# Mutating a minibinder against an ATP-cone domain

The target is an ATP-cone domain-containing protein from a Candidatus Saccharibacteria bacterium: MFTSLESVDLSSSIHVNCPEGLEPFQRDKLFMSIFDSLKHRKAAIHDATALTDTVLNKLLPYMQNISINKLEIKKIVIDTLLKFDKVAATHYQAFHPLT

The starting minibinder has 73 residues: DDELDEELRLAPASSATVLRRLQRIVRRMIRLQRKIDRAGADEAAIYEAQLETAEKQYDHLKEIGGFDNFSFQ

Folding the sequences together gives this model.
Amino acid sequence: MFTSLESVDLSSSIHVNCPEGLEPFQRDKLFMSIFDSLKHRKAAIHDATALTDTVLNKLLPYMQNISINKLEIKKIVIDTLLKFDKVAATHYQAFHPLT
Amino acid sequence: DDELDEELRLAPASSATVLRRLQRIVRRMIRLQRKIDRAGADEAAIYEAQLETAEKQYDHLKEIGGFDNFSFQ
Repeated sequence: MFTSLESVDLSSSIHVNCPEGLEPFQRDKLFMSIFDSLKHRKAAIHDATALTDTVLNKLLPYMQNISINKLEIKKIVIDTLLKFDKVAATHYQAFHPLT
Repeated sequence: DDELDEELRLAPASSATVLRRLQRIVRRMIRLQRKIDRAGADEAAIYEAQLETAEKQYDHLKEIGGFDNFSFQ
């Protein structure tokens, strides 16, 4: 299982397809985007750590691919946040619009 | 080089430099949270105070570096 997932370097395996080109996947950017959406919560670091791990697990099927679309990452984060904290999901969607 | 790095800490720095410093703070916050999760009540309070300080440093560094909540898309 993926108990050591946070030690896995996805940046060497996956690139993110952005409008400005391909960039390496960065776990810390993912964490910060989730954490910034959780600032209303008292244990935001604990929650962001757990939610980031959940999102990383959902990203594992894409390790075979050279790249993943940034919109797909956003959709996975939104779905994960909706199941956890609707306010956080709303914050994230406002900060990271799908359009 | 260390003296120059210290001066750059106080002034606006490149996006890459600020991002690297933010990543360091994030990793520290994660480590502190793990210590809180494993600690007894008295020990947790010490780490919780350190975590609060790190969170303030994170917010300050984002402000200085011009990162906002839209920055990590």

The site is mostly helical, with the target's hydrophobic Phe31, Met32, Phe35 and Ile45 lying among its charged Asp28, Asp36 and Lys39. The binder covers it with helices 2 and 3, while its C-terminal tail reaches toward target Phe95 and His96.

All structures and effects here come from computer prediction, with nothing measured in a lab. Mutations are always in the binder, and each candidate is built from and compared with the best design so far.

## The hydrophobic patch and the tail

The first candidate is p.Leu19Gly + p.Tyr58Gln + p.Phe70Lys. Leu19 grazes target Lys29 and Met32, Tyr58 lies against target Met32 and Phe35 and hydrogen-bonds to Asp36, and Phe70 rests on target Phe95. Predicted affinity is far lower, and no reliable binding mode emerges. Removing two aromatic rings probably costs hydrophobic contact.

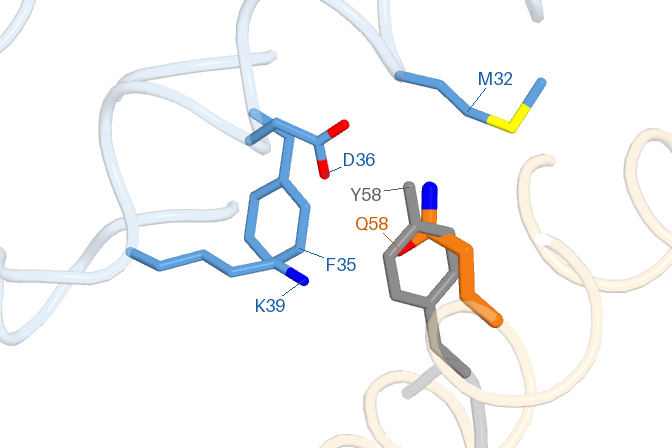
Close-up of p.Tyr58Gln (old side chain gray, new one orange) with target Met32, Phe35, Asp36 and Lys39 (blue). These views use one predicted model apiece and draw its polar contacts as dashes; a bond that most other predictions lack is treated as absent in the text.

Next, p.Leu19Lys + p.Tyr58Gln + p.Phe72Tyr revisits two of those positions and alters Phe72, which touches target Met32 and Ser33. This is predicted to weaken binding sharply, again leaving the placement uncertain. The shared loss of Tyr58 is a likely cause, although both candidates also replace Leu19.

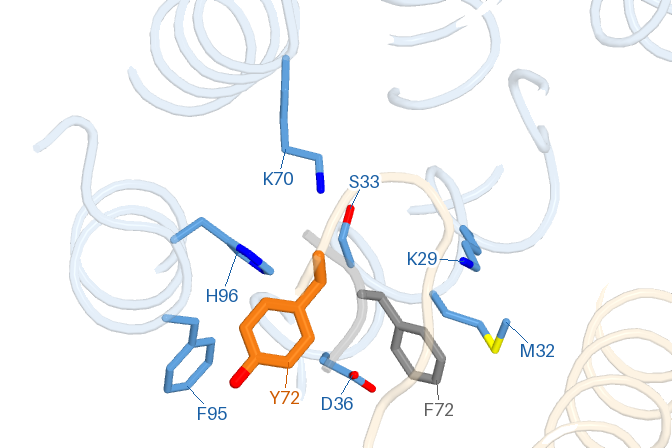
p.Phe72Tyr, overlaid on the earlier pose, with target Met32, Ser33 and Phe95.

In p.Met29Gln + p.Glu55Pro, both original residues face target Phe35 and Ile45, Met29 closely and Glu55 only lightly. The predicted effect is strongly negative, with no dependable complex. Glutamine is probably too polar for this patch, and proline may disrupt helix 3.

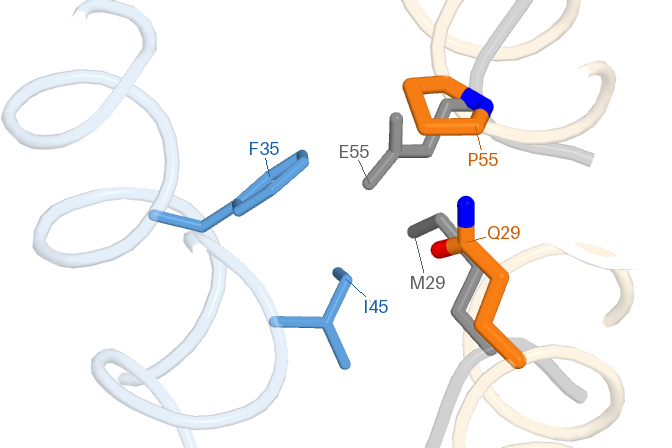
p.Met29Gln + p.Glu55Pro, overlaid on the earlier pose, with target Phe35 and Ile45.

The pair p.Phe72Leu + p.Gln73Val changes the tail, where Phe72 meets target Met32 and Ser33, and Gln73 meets target Lys70 and His96. Predicted affinity is essentially unchanged. Leu72 keeps the Met32 contact and Val73 the Lys70 contact, suggesting that smaller hydrophobic residues can serve here.

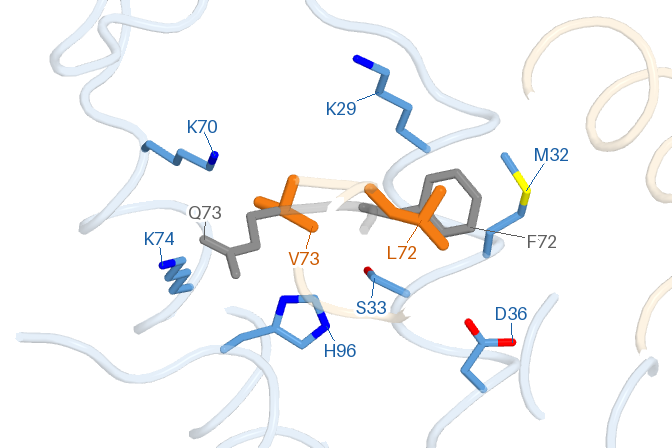
p.Phe72Leu + p.Gln73Val with target Met32, Ser33, Lys70 and His96.

## Along helix 2 and its surroundings

With p.Leu19Ile + p.Arg27Gln + p.Arg34Gln, the main contact at stake is Arg27's salt bridge to target Asp28; Leu19 is peripheral and Arg34 has no stable partner. The combination is computed to be unfavorable. Ile19 loses touch with the target, and Gln27 makes only a hydrogen bond to Asp28, plausibly a poorer match for an acid.

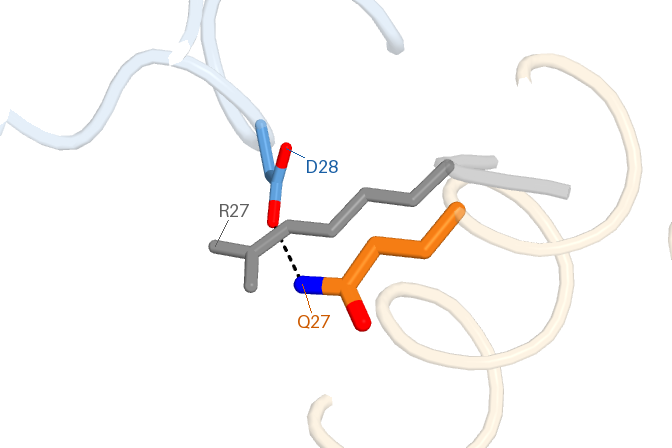
p.Arg27Gln with target Asp28.

Another candidate, p.Arg34Leu + p.Asn69Lys, replaces the unpaired Arg34 along with Asn69, which sits against target Asp36 and Phe95. Predicted affinity is lower. Leu34 finds no partner, and Lys69 keeps Phe95 but leaves Asp36 despite their opposite charges. That lost contact may contribute.

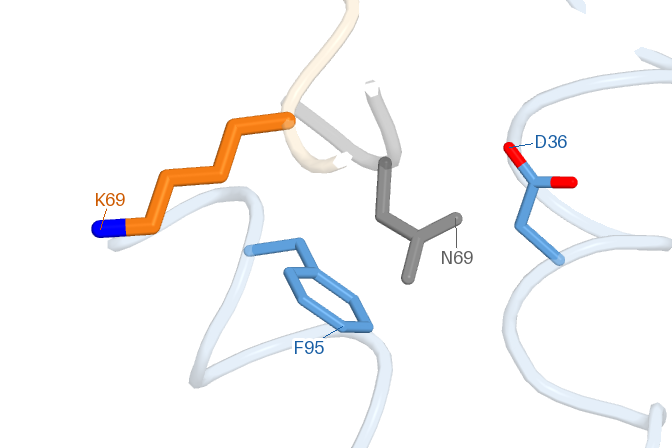
p.Asn69Lys with target Asp36 and Phe95.

In p.Leu19Glu + p.Gln33Tyr, the lightly engaged Leu19 changes together with Gln33, which lies on target Ile45 and His46. This is predicted to weaken binding. Yet Glu19 gains a salt bridge to target Lys29, and Tyr33 keeps both neighbors while hydrogen-bonding to His46. The new contacts do not explain the result.

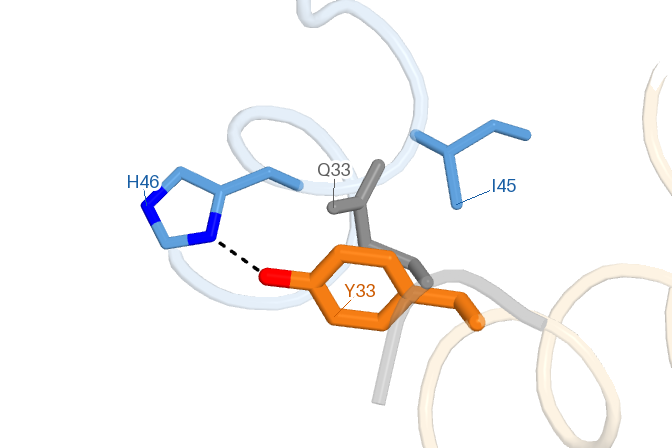
p.Gln33Tyr with target Ile45 and His46.

The candidate p.Asp1Ser + p.Ile30Met alters the free N-terminus and Ile30, which touches target Phe31. The predicted effect is positive, and this becomes the best design so far. Met30 stays on Phe31, while binder Arg27 now packs against target Asp28 and Arg34 reaches target Glu6. Flexible, unbranched methionine may let the helix settle better, though Ser1, which contacts nothing on the target, is not tested separately.

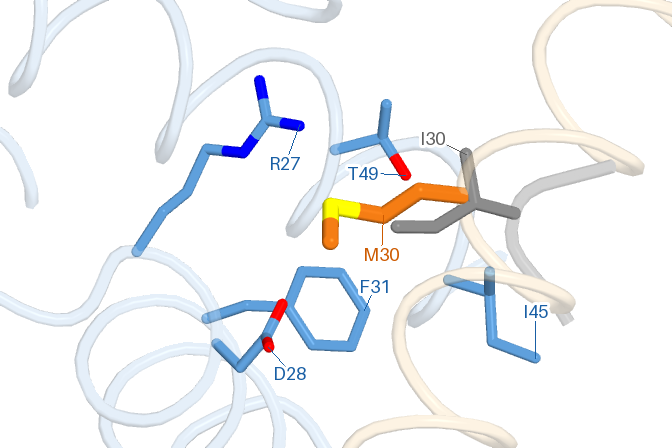
p.Ile30Met with target Asp28, Phe31 and Thr49.

## The charged rim and helix packing

For p.Arg27Phe + p.Glu55Gln, the starting contacts are Arg27's salt bridge to target Asp28 and Glu55's packing against target Phe35 and Ile45. Predicted affinity falls steeply, and the binder finds no convincing position. Phenylalanine cannot pair with an acid, a likely liability, though Gln55 may share the blame.

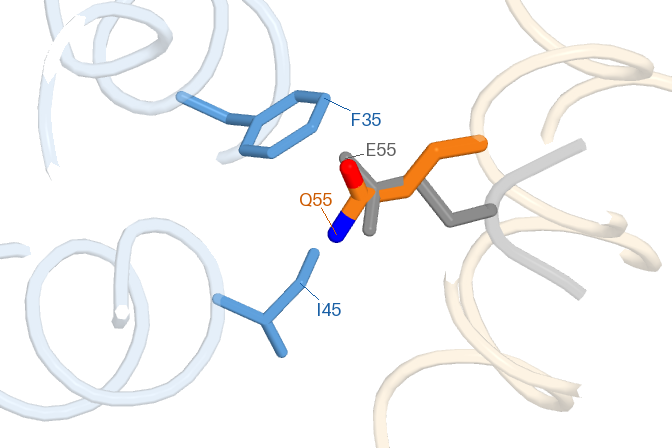
p.Glu55Gln with target Phe35 and Ile45.

The candidate p.Arg34Ala + p.Phe70Glu + p.Gln73Leu replaces Arg34, now salt-bridged to target Glu6 and Asp53, plus Phe70 and Gln73, which touch target Phe95 and His96 respectively. It is computed to be unfavorable. Ala34 contacts nothing, Glu70 pairs with target Lys70 and Lys74, and Leu73 lies against target Leu30, Lys70 and Ile73. These gains apparently fail to offset the lost bridges and aromatic packing.

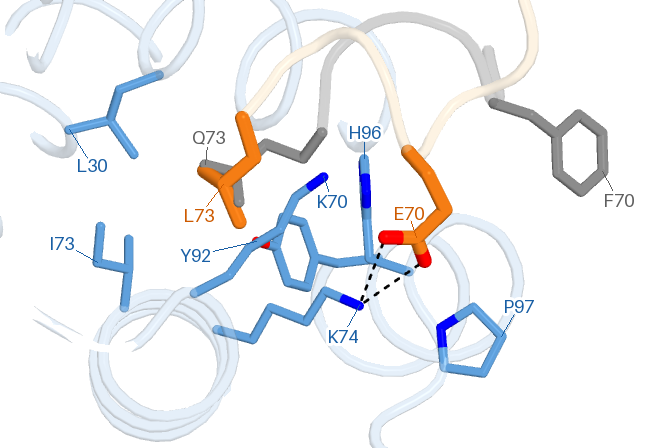
p.Phe70Glu + p.Gln73Leu with target Leu30, Lys70, Ile73 and Lys74.

A related candidate, p.Arg34Ala + p.Phe70Ser, removes the same arginine and the ring resting on target Phe95. The predicted effect is negative. Ser70 still touches Phe95, but Ala34 has no partner, and Gln33 loses its hydrogen bond to the backbone of target His46. Either mutation could be responsible.

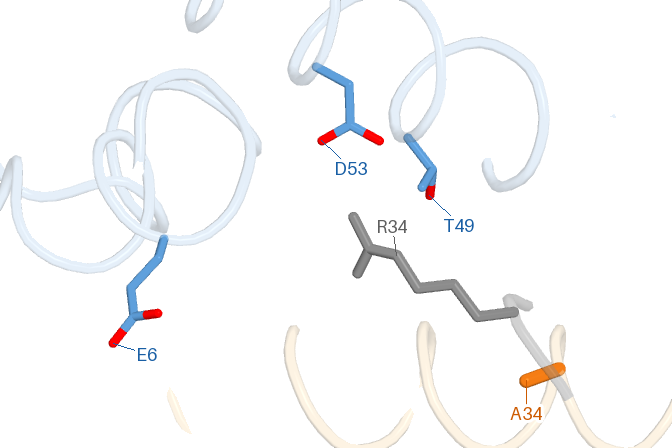
p.Arg34Ala with target Glu6, Thr49 and Asp53.

Two side chains shrink in p.Val26Ala + p.Leu51Ala: Val26, against target Asp28, Phe31 and Met32, and Leu51, against target Ile45. The pair is predicted to strengthen binding and is carried forward. Ala26 retains Phe31 and Met32, while Ala51 just brushes Ile45. Binder Leu22 gains target Met32, and Gln23 hydrogen-bonds to target Asp28 and touches Lys29, so less bulk may let helix 2 sit closer.

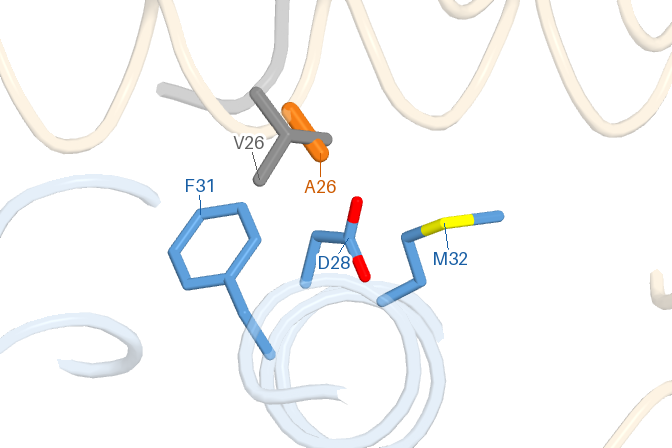
p.Val26Ala with target Asp28, Phe31 and Met32.

## The tail and the helical face

In p.Arg34Gly + p.Gln73Tyr, the original residues are bridged to target Glu6 and Asp53 (Arg34) and resting on target Lys70 (Gln73). Predicted affinity stays about level, so neither mutation is kept. Gly34 makes no contact, but Tyr73 settles among target Val16, Phe25, Lys29, Leu30, Lys70 and Ile73 and hydrogen-bonds to the Gln26 backbone. A gain at the tail may be cancelling a loss on the helix.

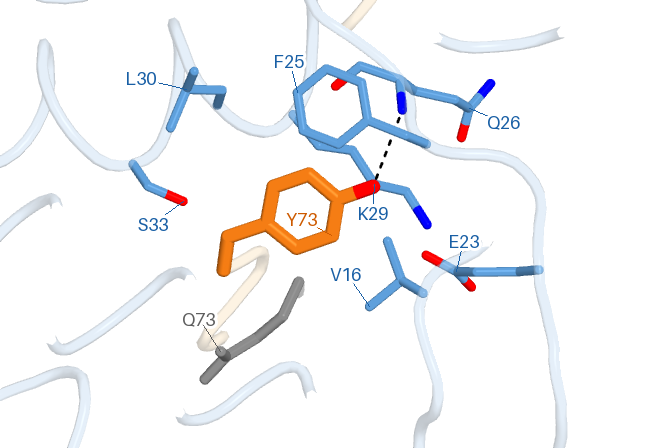
p.Gln73Tyr with target Val16, Phe25, Gln26, Lys29 and Leu30.

The set p.Arg27Pro + p.Glu55Leu + p.Gln73Glu affects Arg27's bridge to target Asp28, a bridge Glu55 now makes to target Lys39, and Gln73's contact with target Lys70. It is computed to be highly unfavorable. Both bridges vanish, although Glu73 forms one with target Lys74. Proline probably also distorts helix 2.

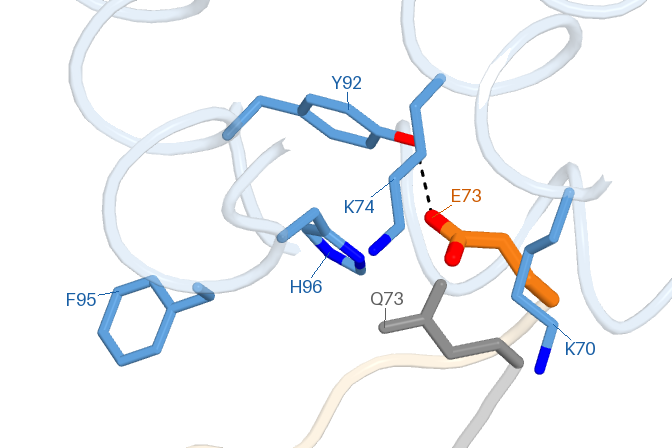
p.Gln73Glu with target Lys70, Lys74 and His96.

With p.Met29Arg + p.Glu55Arg + p.Ser71Asp, Met29 starts against target Phe31, Phe35 and Ile45, Glu55 is paired with target Lys39, and Ser71 grazes target Phe95. Predicted affinity is much lower, and no trustworthy pose remains. Arg29 would likely bury a charge in the hydrophobic patch, and Arg55 could repel Lys39.

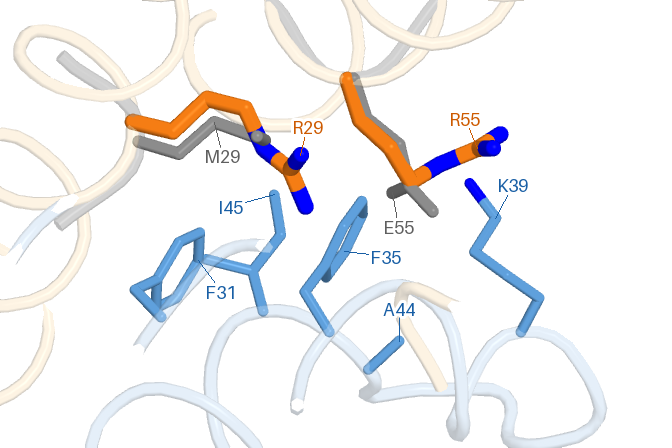
p.Met29Arg + p.Glu55Arg, overlaid on the earlier pose, with target Phe31, Phe35, Lys39 and Ile45.

The candidate p.Glu63Arg + p.Ser71Pro + p.Gln73Leu changes Glu63, which has no target partner, Ser71 beside target Phe95, and Gln73 on target Lys70. Predicted affinity is higher, and all three mutations are kept. Arg63 stays free, Pro71 rests on target His96, and Leu73 tucks against target Val16, Phe25, Lys29 and Leu30. Leu73 sat differently in an earlier candidate with lower predicted affinity, so proline may help by steering the tail into this pocket.

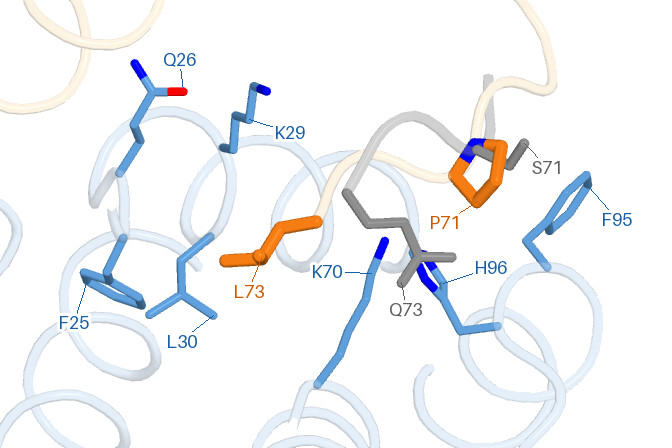
p.Ser71Pro + p.Gln73Leu with target Phe25, Lys29, Leu30 and His96.

In p.Ala26Pro + p.Pro71Asn, Ala26 begins against target Phe31 and Met32, and Pro71 against target His96. The predicted effect is heavily negative. Pro26 keeps its neighbors, but binder Gln23 comes away from target Asp28 and Lys29, and Asn71 only skims Phe95 and His96. A kinked helix, a looser tail or both could account for this.

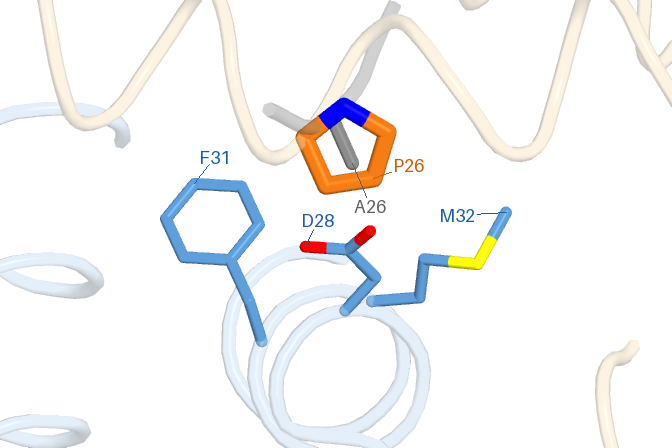
p.Ala26Pro with target Asp28, Phe31 and Met32.

The candidate p.Gln23Val + p.Arg27Lys + p.Glu55Pro replaces Gln23, which spans target Asp28, Lys29 and Met32, and the residues bridged to target Asp28 and Lys39. It is predicted to weaken binding greatly. Lys27 preserves its salt bridge, but Val23 retains only Asp28 and Pro55 only target Ile45. Lost contacts and a proline within helix 3 are the likely causes.

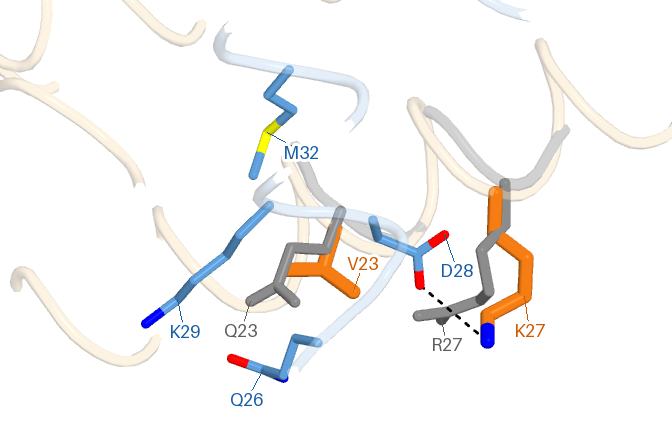
p.Gln23Val + p.Arg27Lys with target Asp28, Lys29 and Met32.

## What this target wants

The best design carries p.Asp1Ser + p.Val26Ala + p.Ile30Met + p.Leu51Ala + p.Glu63Arg + p.Ser71Pro + p.Gln73Leu, and its predicted affinity is far higher than at the start: SDELDEELRLAPASSATVLRRLQRIARRMMRLQRKIDRAGADEAAIYEAQAETAEKQYDHLKRIGGFDNFPFL

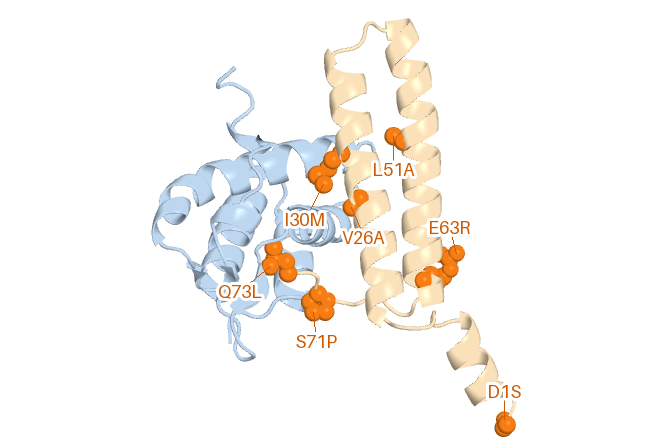
The whole complex, with the target pale blue, the binder pale orange and the side chains that differ from the start as orange spheres.

Every candidate combines mutations, so preferences at single positions are inferences. The predictions favor covering target Phe31, Met32, Phe35 and Ile45 with binder Met29, Met30 and Tyr58, alongside small residues at 26 and 51. Around that core they favor complementary charges: binder Arg27 for target Asp28, Arg34 for Asp53, Glu55 and Asp59 for Lys39, and Lys62 for Asp36. In the tail they favor keeping Phe70, with Pro71 on target His96 and hydrophobic residues at 72 and 73, the latter reaching the pocket by target Phe25 and Leu30.

They argue against proline within the binding helices, polar or charged residues at binder position 29, and giving up Tyr58 or Glu55. Added salt bridges at the edges are not enough in themselves to raise predicted affinity.